Designing a minibinder for an amino acid transport protein from Verrucomicrobiota

Target sequence: MFNGYTILAGFVFGTIGWGAFSYGRKLELWKPIAIGLALMIYPYFFSNPWLLWGVGVALLVTLWFHHGE

Starting binder sequence: SEHERRRAELAEFLYSAVDIHAAINRAILDDVKADVVRKARERGPGGAEKARFDVAIVAIAEAINEFQTKMMYAQVAEFIEAQQ

A model of the two together, with the target as the first chain:
Amino acid sequence: MFNGYTILAGFVFGTIGWGAFSYGRKLELWKPIAIGLALMIYPYFFSNPWLLWGVGVALLVTLWFHHGE
Amino acid sequence: SEHERRRAELAEFLYSAVDIHAAINRAILDDVKADVVRKARERGPGGAEKARFDVAIVAIAEAINEFQTKMMYAQVAEFIEAQQ
Repeated sequence: MFNGYTILAGFVFGTIGWGAFSYGRKLELWKPIAIGLALMIYPYFFSNPWLLWGVGVALLVTLWFHHGE
Repeated sequence: SEHERRRAELAEFLYSAVDIHAAINRAILDDVKADVVRKARERGPGGAEKARFDVAIVAIAEAINEFQTKMMYAQVAEFIEAQQ
């Protein structure tokens, strides 16, 4: 059911999500908080590796454009 | 046997990675909690709504951390079983 790519994605995006959450909380920026929480939870809603990595990359791109808000 | 040794090494590595991830998350969560308390003190009674929002966010993060750690252990266990 799970494969190496899904485990790696969960670990990578989960760690980044916690960083974004901490960043947004300390600076009181709601968008990094929301994106960080999404990154931490979303891997468990997708079983397709392509969707998992695609959604993760999209969230990272969104974070990159909105991290100052 | 060499196959079993490689699986044991992989298992040790992956479980250690999950442990490190969980430790980092706990440290971050502890720091965030301290920040929430400090800011709530600074705002006083006039900031009650924002303090309640901050507490709710920390509670959600704690729940996610516990769930995520559980799921990561389960994913690693299943992946290691699949390597037999």

All structures and binding effects described here are computed, not measured.

If the binder replacement K39R were the only difference from the starting design, would predicted binding remain the same? Yes, roughly. In the binder's first helix, K39 forms a salt bridge with target E28 and a hydrogen bond to the backbone of target K26, while lying near the like-charged target R25. Arginine keeps this arrangement and shifts its packing from E28 to K26, so the two positive side chains seem interchangeable. The starting design remains the incumbent, the best so far.

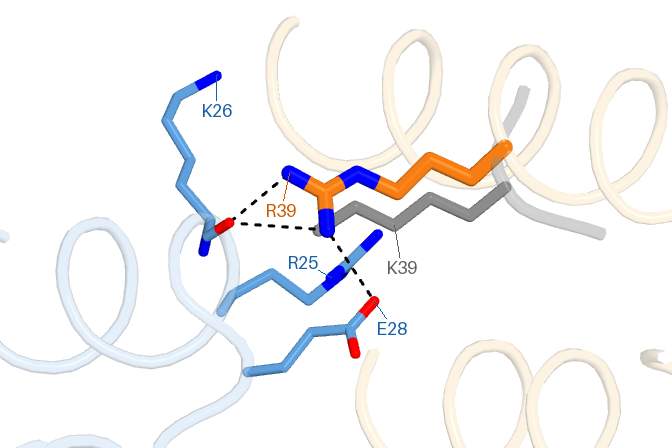
K39R is shown with target R25, K26 and E28, with the old side chain gray, the new one orange and target residues blue. Here and below, any dashes link polar atoms that lie close in one sampled model; the text counts only contacts that most of the models share.

Going by the prediction, would you keep the D54E design or drop it? Drop it; predicted binding suffers. D54, in the binder's second helix, packs against target R25 and forms a salt bridge with it. Glutamate has the same charge and a longer reach, yet the design finds no reliable placement on the target. Length may matter here as well as charge.

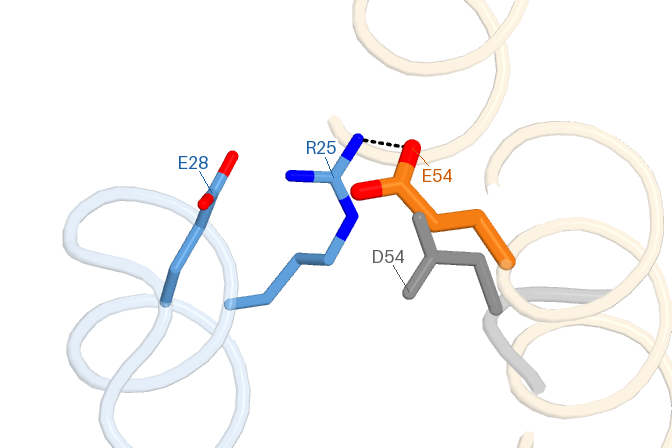
D54E is shown with target R25 and E28.

How is predicted binding affected by I64M? Negatively. I64, in the binder's second helix, rests against the hydrophobic target residues L37 and M40. With methionine, the position of the binder becomes uncertain. The patch may prefer a branched, less flexible side chain, and isoleucine stays.

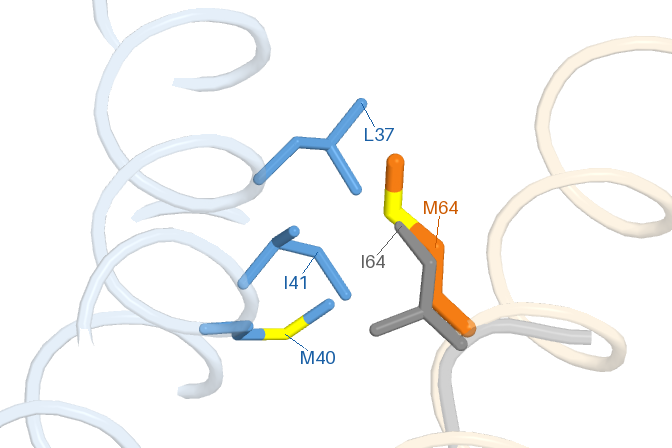
I64M is shown with target L37, M40 and I41.

What is your best estimate of whether V32N strengthens, weakens or preserves binding? It strengthens binding greatly, by this estimate. Valine in the binder's first helix packs against target F21, S22 and R25. Asparagine gives up F21 but stays against R25 and hydrogen-bonds to both S22 and R25, which probably suits these polar neighbors better.

Elsewhere, binder D35 and I57 gain packing against R25, and I57 also reaches target I33. Binder K39 loses its contact with target E28, and binder H21 its packing against target T15. The V32N design becomes the incumbent.

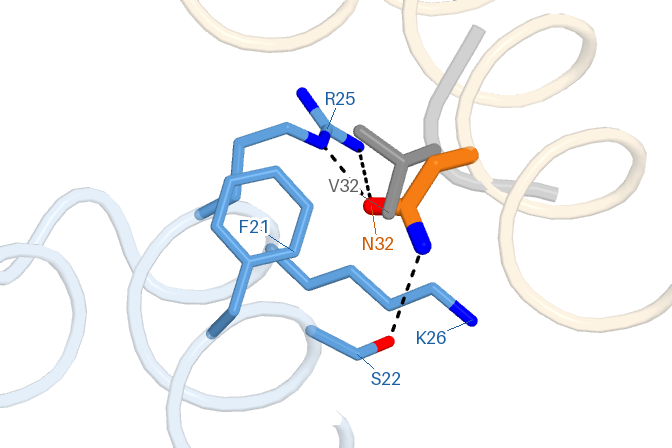
V32N is shown with target F21, S22, R25 and K26.

If A17L were the only difference from the incumbent, would predicted binding remain the same? Yes, about the same. A17, in the binder's first helix, lies against target F11. Leucine only grazes that ring, and binder V18 loses contact with it. The added bulk appears to bring no extra packing, so alanine stays.

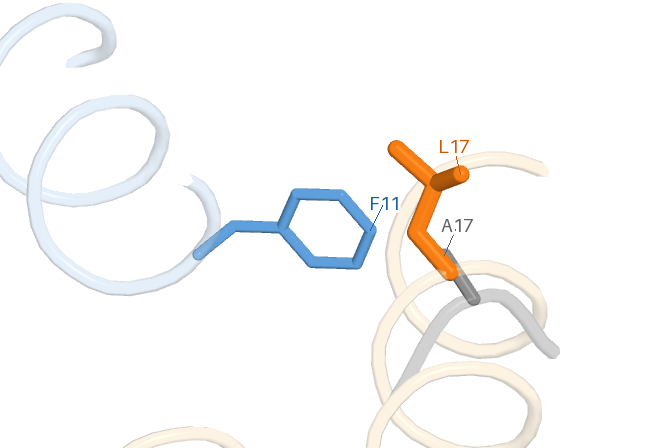
A17L is shown with target F11.

Would you keep the I57Y design or drop it? Either way; predicted binding hardly shifts. From the binder's second helix, I57 contacts target F21, R25, I33 and L37. Tyrosine keeps all but L37, while binder L29 loses touch with target W18. An aromatic ring seems tolerated without offering an advantage, and the incumbent stands.

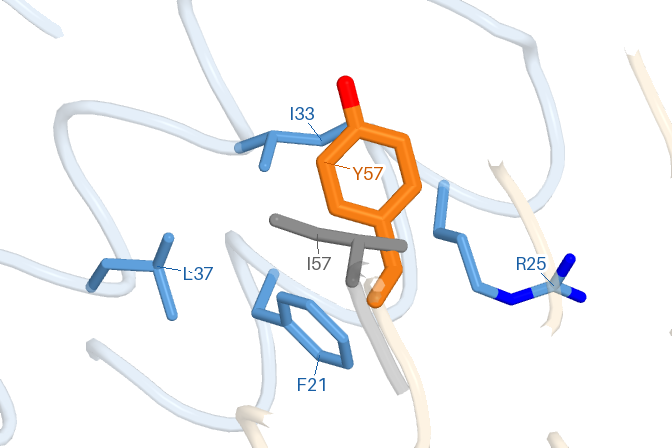
I57Y is shown with target F21, R25, I33 and L37.

How does N32K affect predicted binding? Very negatively. Binder N32 hydrogen-bonds to target S22 and R25, whereas the lysine design has no dependable bound arrangement. Lysine cannot accept a hydrogen bond as the amide can, and it would put a positive charge near target R25 and K26. That likely explains why it fails where valine was tolerated and asparagine helped.

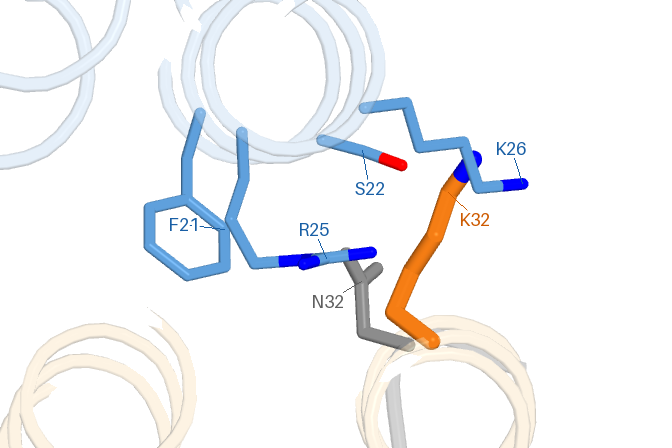
N32K is shown with target F21, S22, R25 and K26, with the variant laid onto the earlier design's pose.

Would you estimate that D54G strengthens, weakens or preserves binding? It weakens it, by this estimate. Binder D54 forms a salt bridge with target R25, while glycine makes no lasting target contact. Binder I57 also lets go of target R25 and I33, and binder E78 of target F2. Together with D54E, this suggests that the position needs both the charge and the short reach of aspartate.

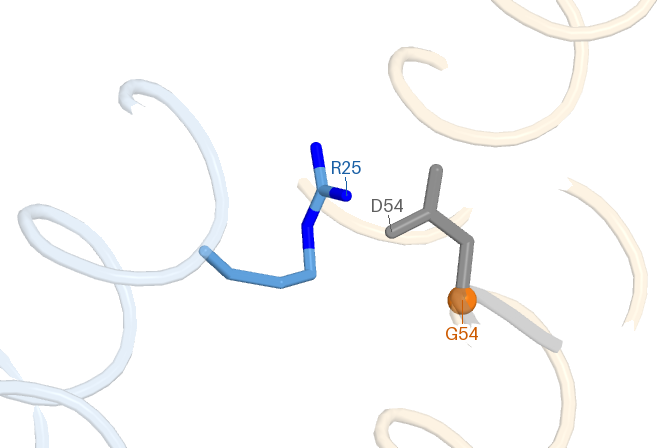
D54G is shown with target R25.

With V58E as the only change to the incumbent, would predicted binding stay the same? No, it would decrease. V58, in the binder's second helix, only brushes target F21 and R25. Glutamate forms a salt bridge with R25, and binder D35 gains one with target K26. However, binder N32 loses its hydrogen bond and packing with R25, D35 loses its packing there, and the positive binder K50 ends up near that arginine. The new side chain may compete for a residue that already has good partners.

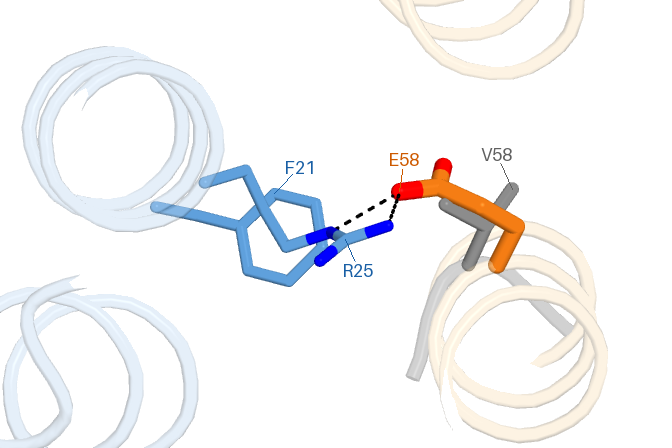
V58E is shown with target F21 and R25.

Would you keep or drop the V58Q design? Drop it; binding is predicted to suffer. Where binder V58 made only glancing contact, glutamine hydrogen-bonds to target R25. Binder D35 and K39 gain salt bridges with target K26 and E28, respectively, but binder N32 loses its hydrogen bonds to target S22 and R25. Since a neutral side chain also does harm, charge alone is unlikely to be the problem.

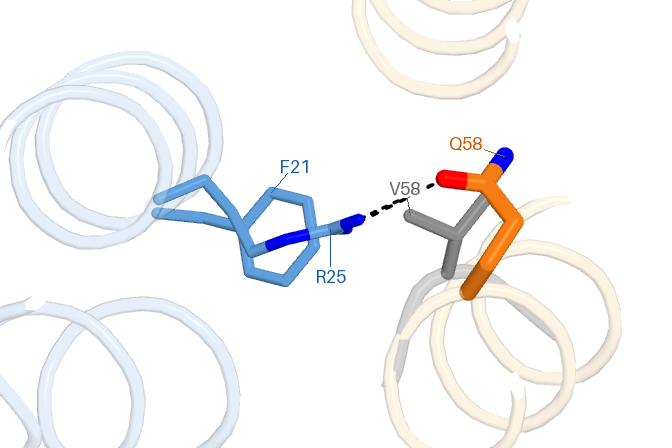
V58Q is shown with target F21 and R25.

How is predicted binding affected by D31P? Negatively, and by a wide margin. D31, in the binder's first helix, forms a salt bridge with target K26. The proline design cannot be placed on the target with confidence. Proline removes the charge and tends to kink a helix, and either effect could be responsible.

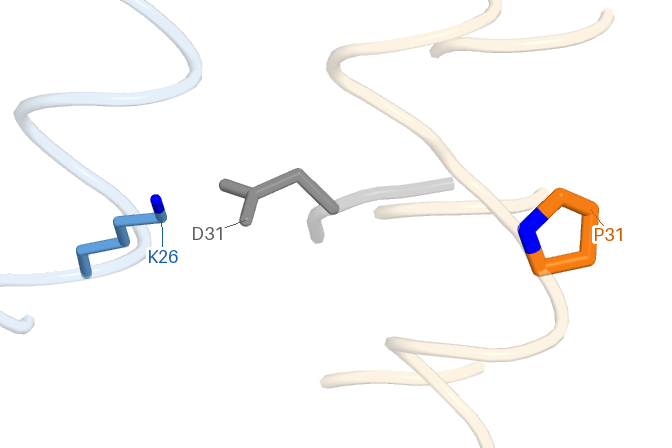
D31P is shown with target K26, with the variant laid onto the earlier design's pose.

What is your estimate for N25H: stronger, weaker or unchanged binding? Weaker, by this estimate. N25, in the binder's first helix, packs against target W18. Histidine keeps that packing and adds a hydrogen bond involving the backbone, but binder Q68 loses its own hydrogen bond to W18. The ring may displace a more useful interaction, so asparagine stays.

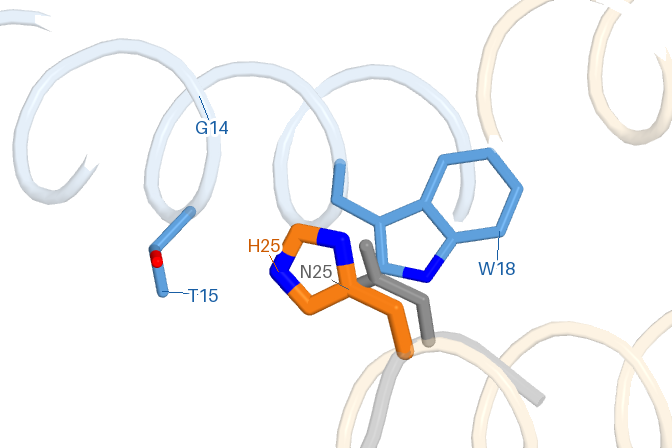
N25H is shown with target G14, T15 and W18.

If V58F were the only difference from the incumbent, would predicted binding hold steady? No, it would fall. Phenylalanine packs against target F21 and R25, which binder V58 scarcely reaches, but binder I57 loses its contact with R25. Charged, polar and aromatic replacements at 58 all engage this arginine at a neighbor's expense, which suggests crowding.

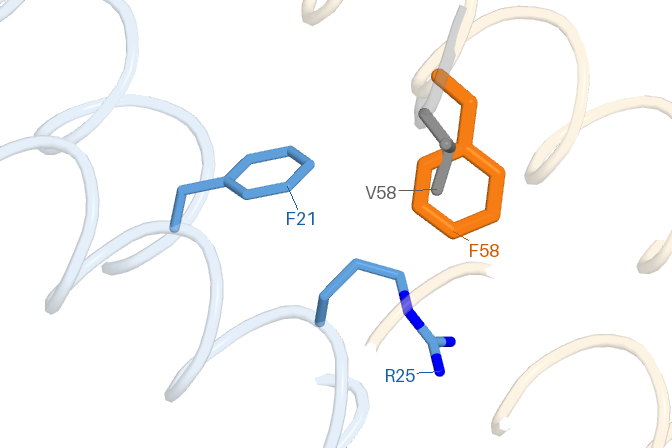
V58F is shown with target F21 and R25.

Should the A61Q design be kept or dropped? Drop it; predicted binding suffers badly. A61, in the binder's second helix, sits against target W18 and F21. Glutamine keeps these contacts and hydrogen-bonds to target S22, while binder N32 loses its bond to that serine. Binder A17 and H21 come away from target F11, and binder D54 approaches the like-charged target E28. The larger side chain probably unsettles the fit across the interface.

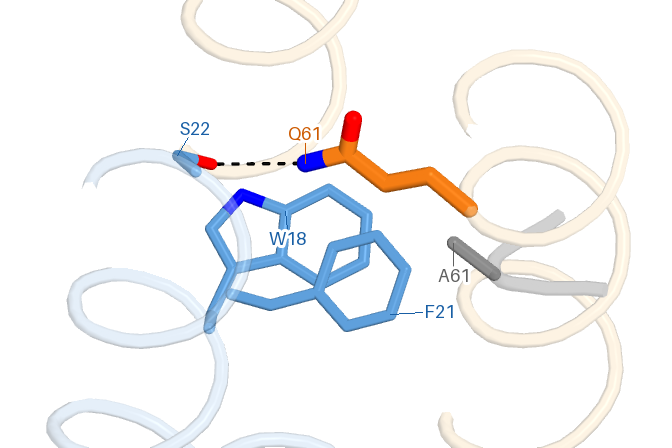
A61Q is shown with target W18, F21 and S22.

How does Q75R affect predicted binding? Positively. Q75, late in the binder's second helix, packs against target F2, I7 and Y44. Arginine stays against Y44 and hydrogen-bonds to the backbone of target P43 and F46. Its long side chain ends in hydrogen-bond donors, which plausibly suit backbone carbonyls where a target helix gives way to a loop. This design, carrying V32N and Q75R, is the new incumbent.

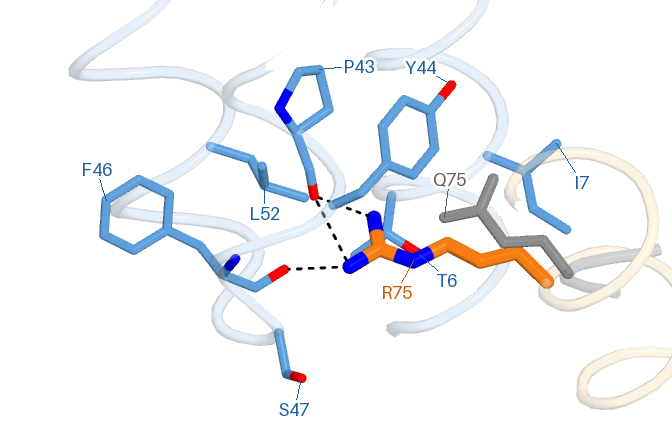
Q75R is shown with target T6, I7, P43, Y44, F46, S47 and L52.

Can you estimate whether K39E strengthens, weakens or preserves binding? It is estimated to weaken it. Binder K39 hydrogen-bonds to the backbone of target K26 despite lying near the positive target R25. Glutamate turns that repulsion into a salt bridge but gives up the backbone bond. Binder D35 trades its packing against R25 and K26 for a salt bridge with K26, and binder K50 loses its salt bridge with target E28. Since arginine was tolerated at 39, a positive hydrogen-bond donor seems to fit the wider network better.

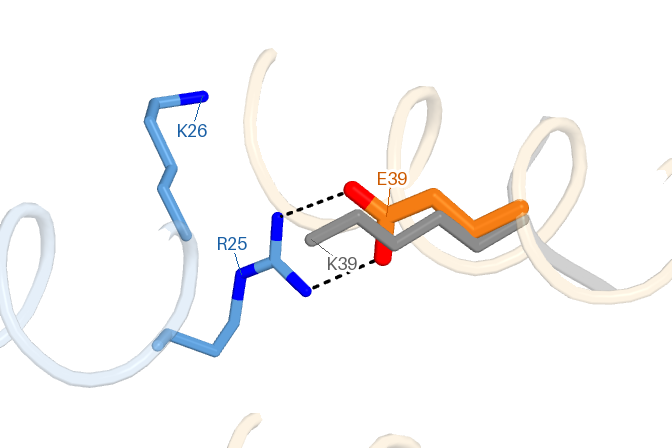
K39E is shown with target R25 and K26.

If D35F alone separated a design from the incumbent, would predicted binding remain the same? No, it would drop sharply. D35, in the binder's first helix, packs against target R25 and K26 and forms a salt bridge with R25. Phenylalanine keeps only the packing. Binder K39 also loses its bond to the K26 backbone, and binder N32 its packing against target S22. This positive patch apparently needs a countercharge more than a hydrophobic surface.

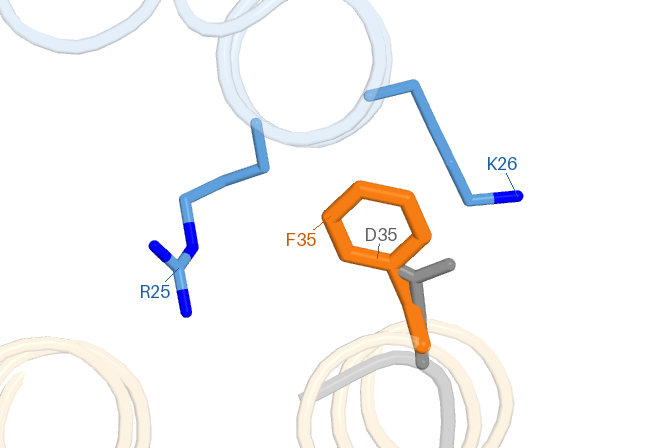
D35F is shown with target R25 and K26.

Would you keep the N65H design or drop it? Keep it; predicted binding improves. In the binder's second helix, asparagine and histidine both pack against target W18, so the contacts do not explain the gain. A ring may simply sit better against tryptophan at this position. The design becomes the incumbent.

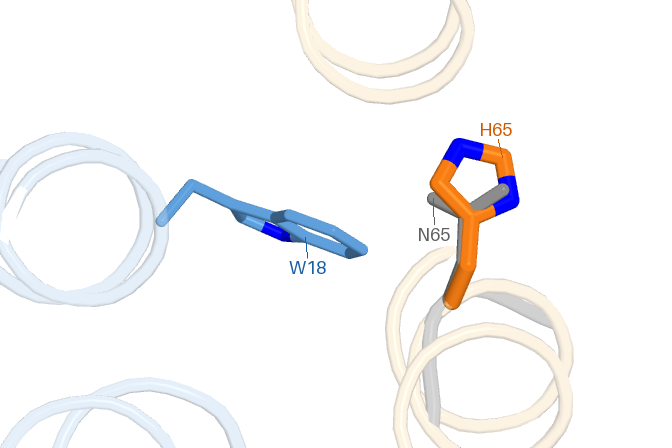
N65H is shown with target W18.

The best design overall carries V32N, N65H and Q75R. It is predicted to bind far better than the starting design, with a confidently modelled interface.

Final binder sequence: SEHERRRAELAEFLYSAVDIHAAINRAILDDNKADVVRKARERGPGGAEKARFDVAIVAIAEAIHEFQTKMMYARVAEFIEAQQ

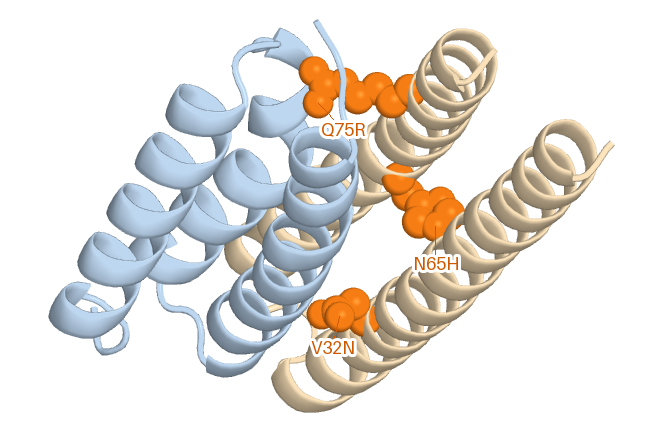
The final complex is shown with the target pale blue, the binder pale orange and the side chains that differ from the start as orange spheres.

Around target S22, R25 and K26, the predictions favor short polar side chains on the binder: asparagine at 32 for hydrogen bonds, and aspartates at 31, 35 and 54 for salt bridges. They favor lysine or arginine at binder position 39, and arginine at 75 to reach the backbone of target P43 and F46.

Along the target's hydrophobic face, they favor a binder with a small alanine at 61, asparagine at 25 and histidine at 65 against target W18, and isoleucine at 64 against target L37 and M40. Binder F67, M71, M72 and F79 add packing around target Y44, F11 and I7, though no replacement tests them. Larger side chains at binder positions 17 and 57 bring no predicted gain.

The predictions argue against enlarging binder residues 25, 54, 58 or 61, putting lysine at 32 or proline at 31, removing the charge at 35 or 54, and reversing it at 39. A new contact with target R25, S22 or W18 tends to be a poor trade when it displaces one the binder already makes.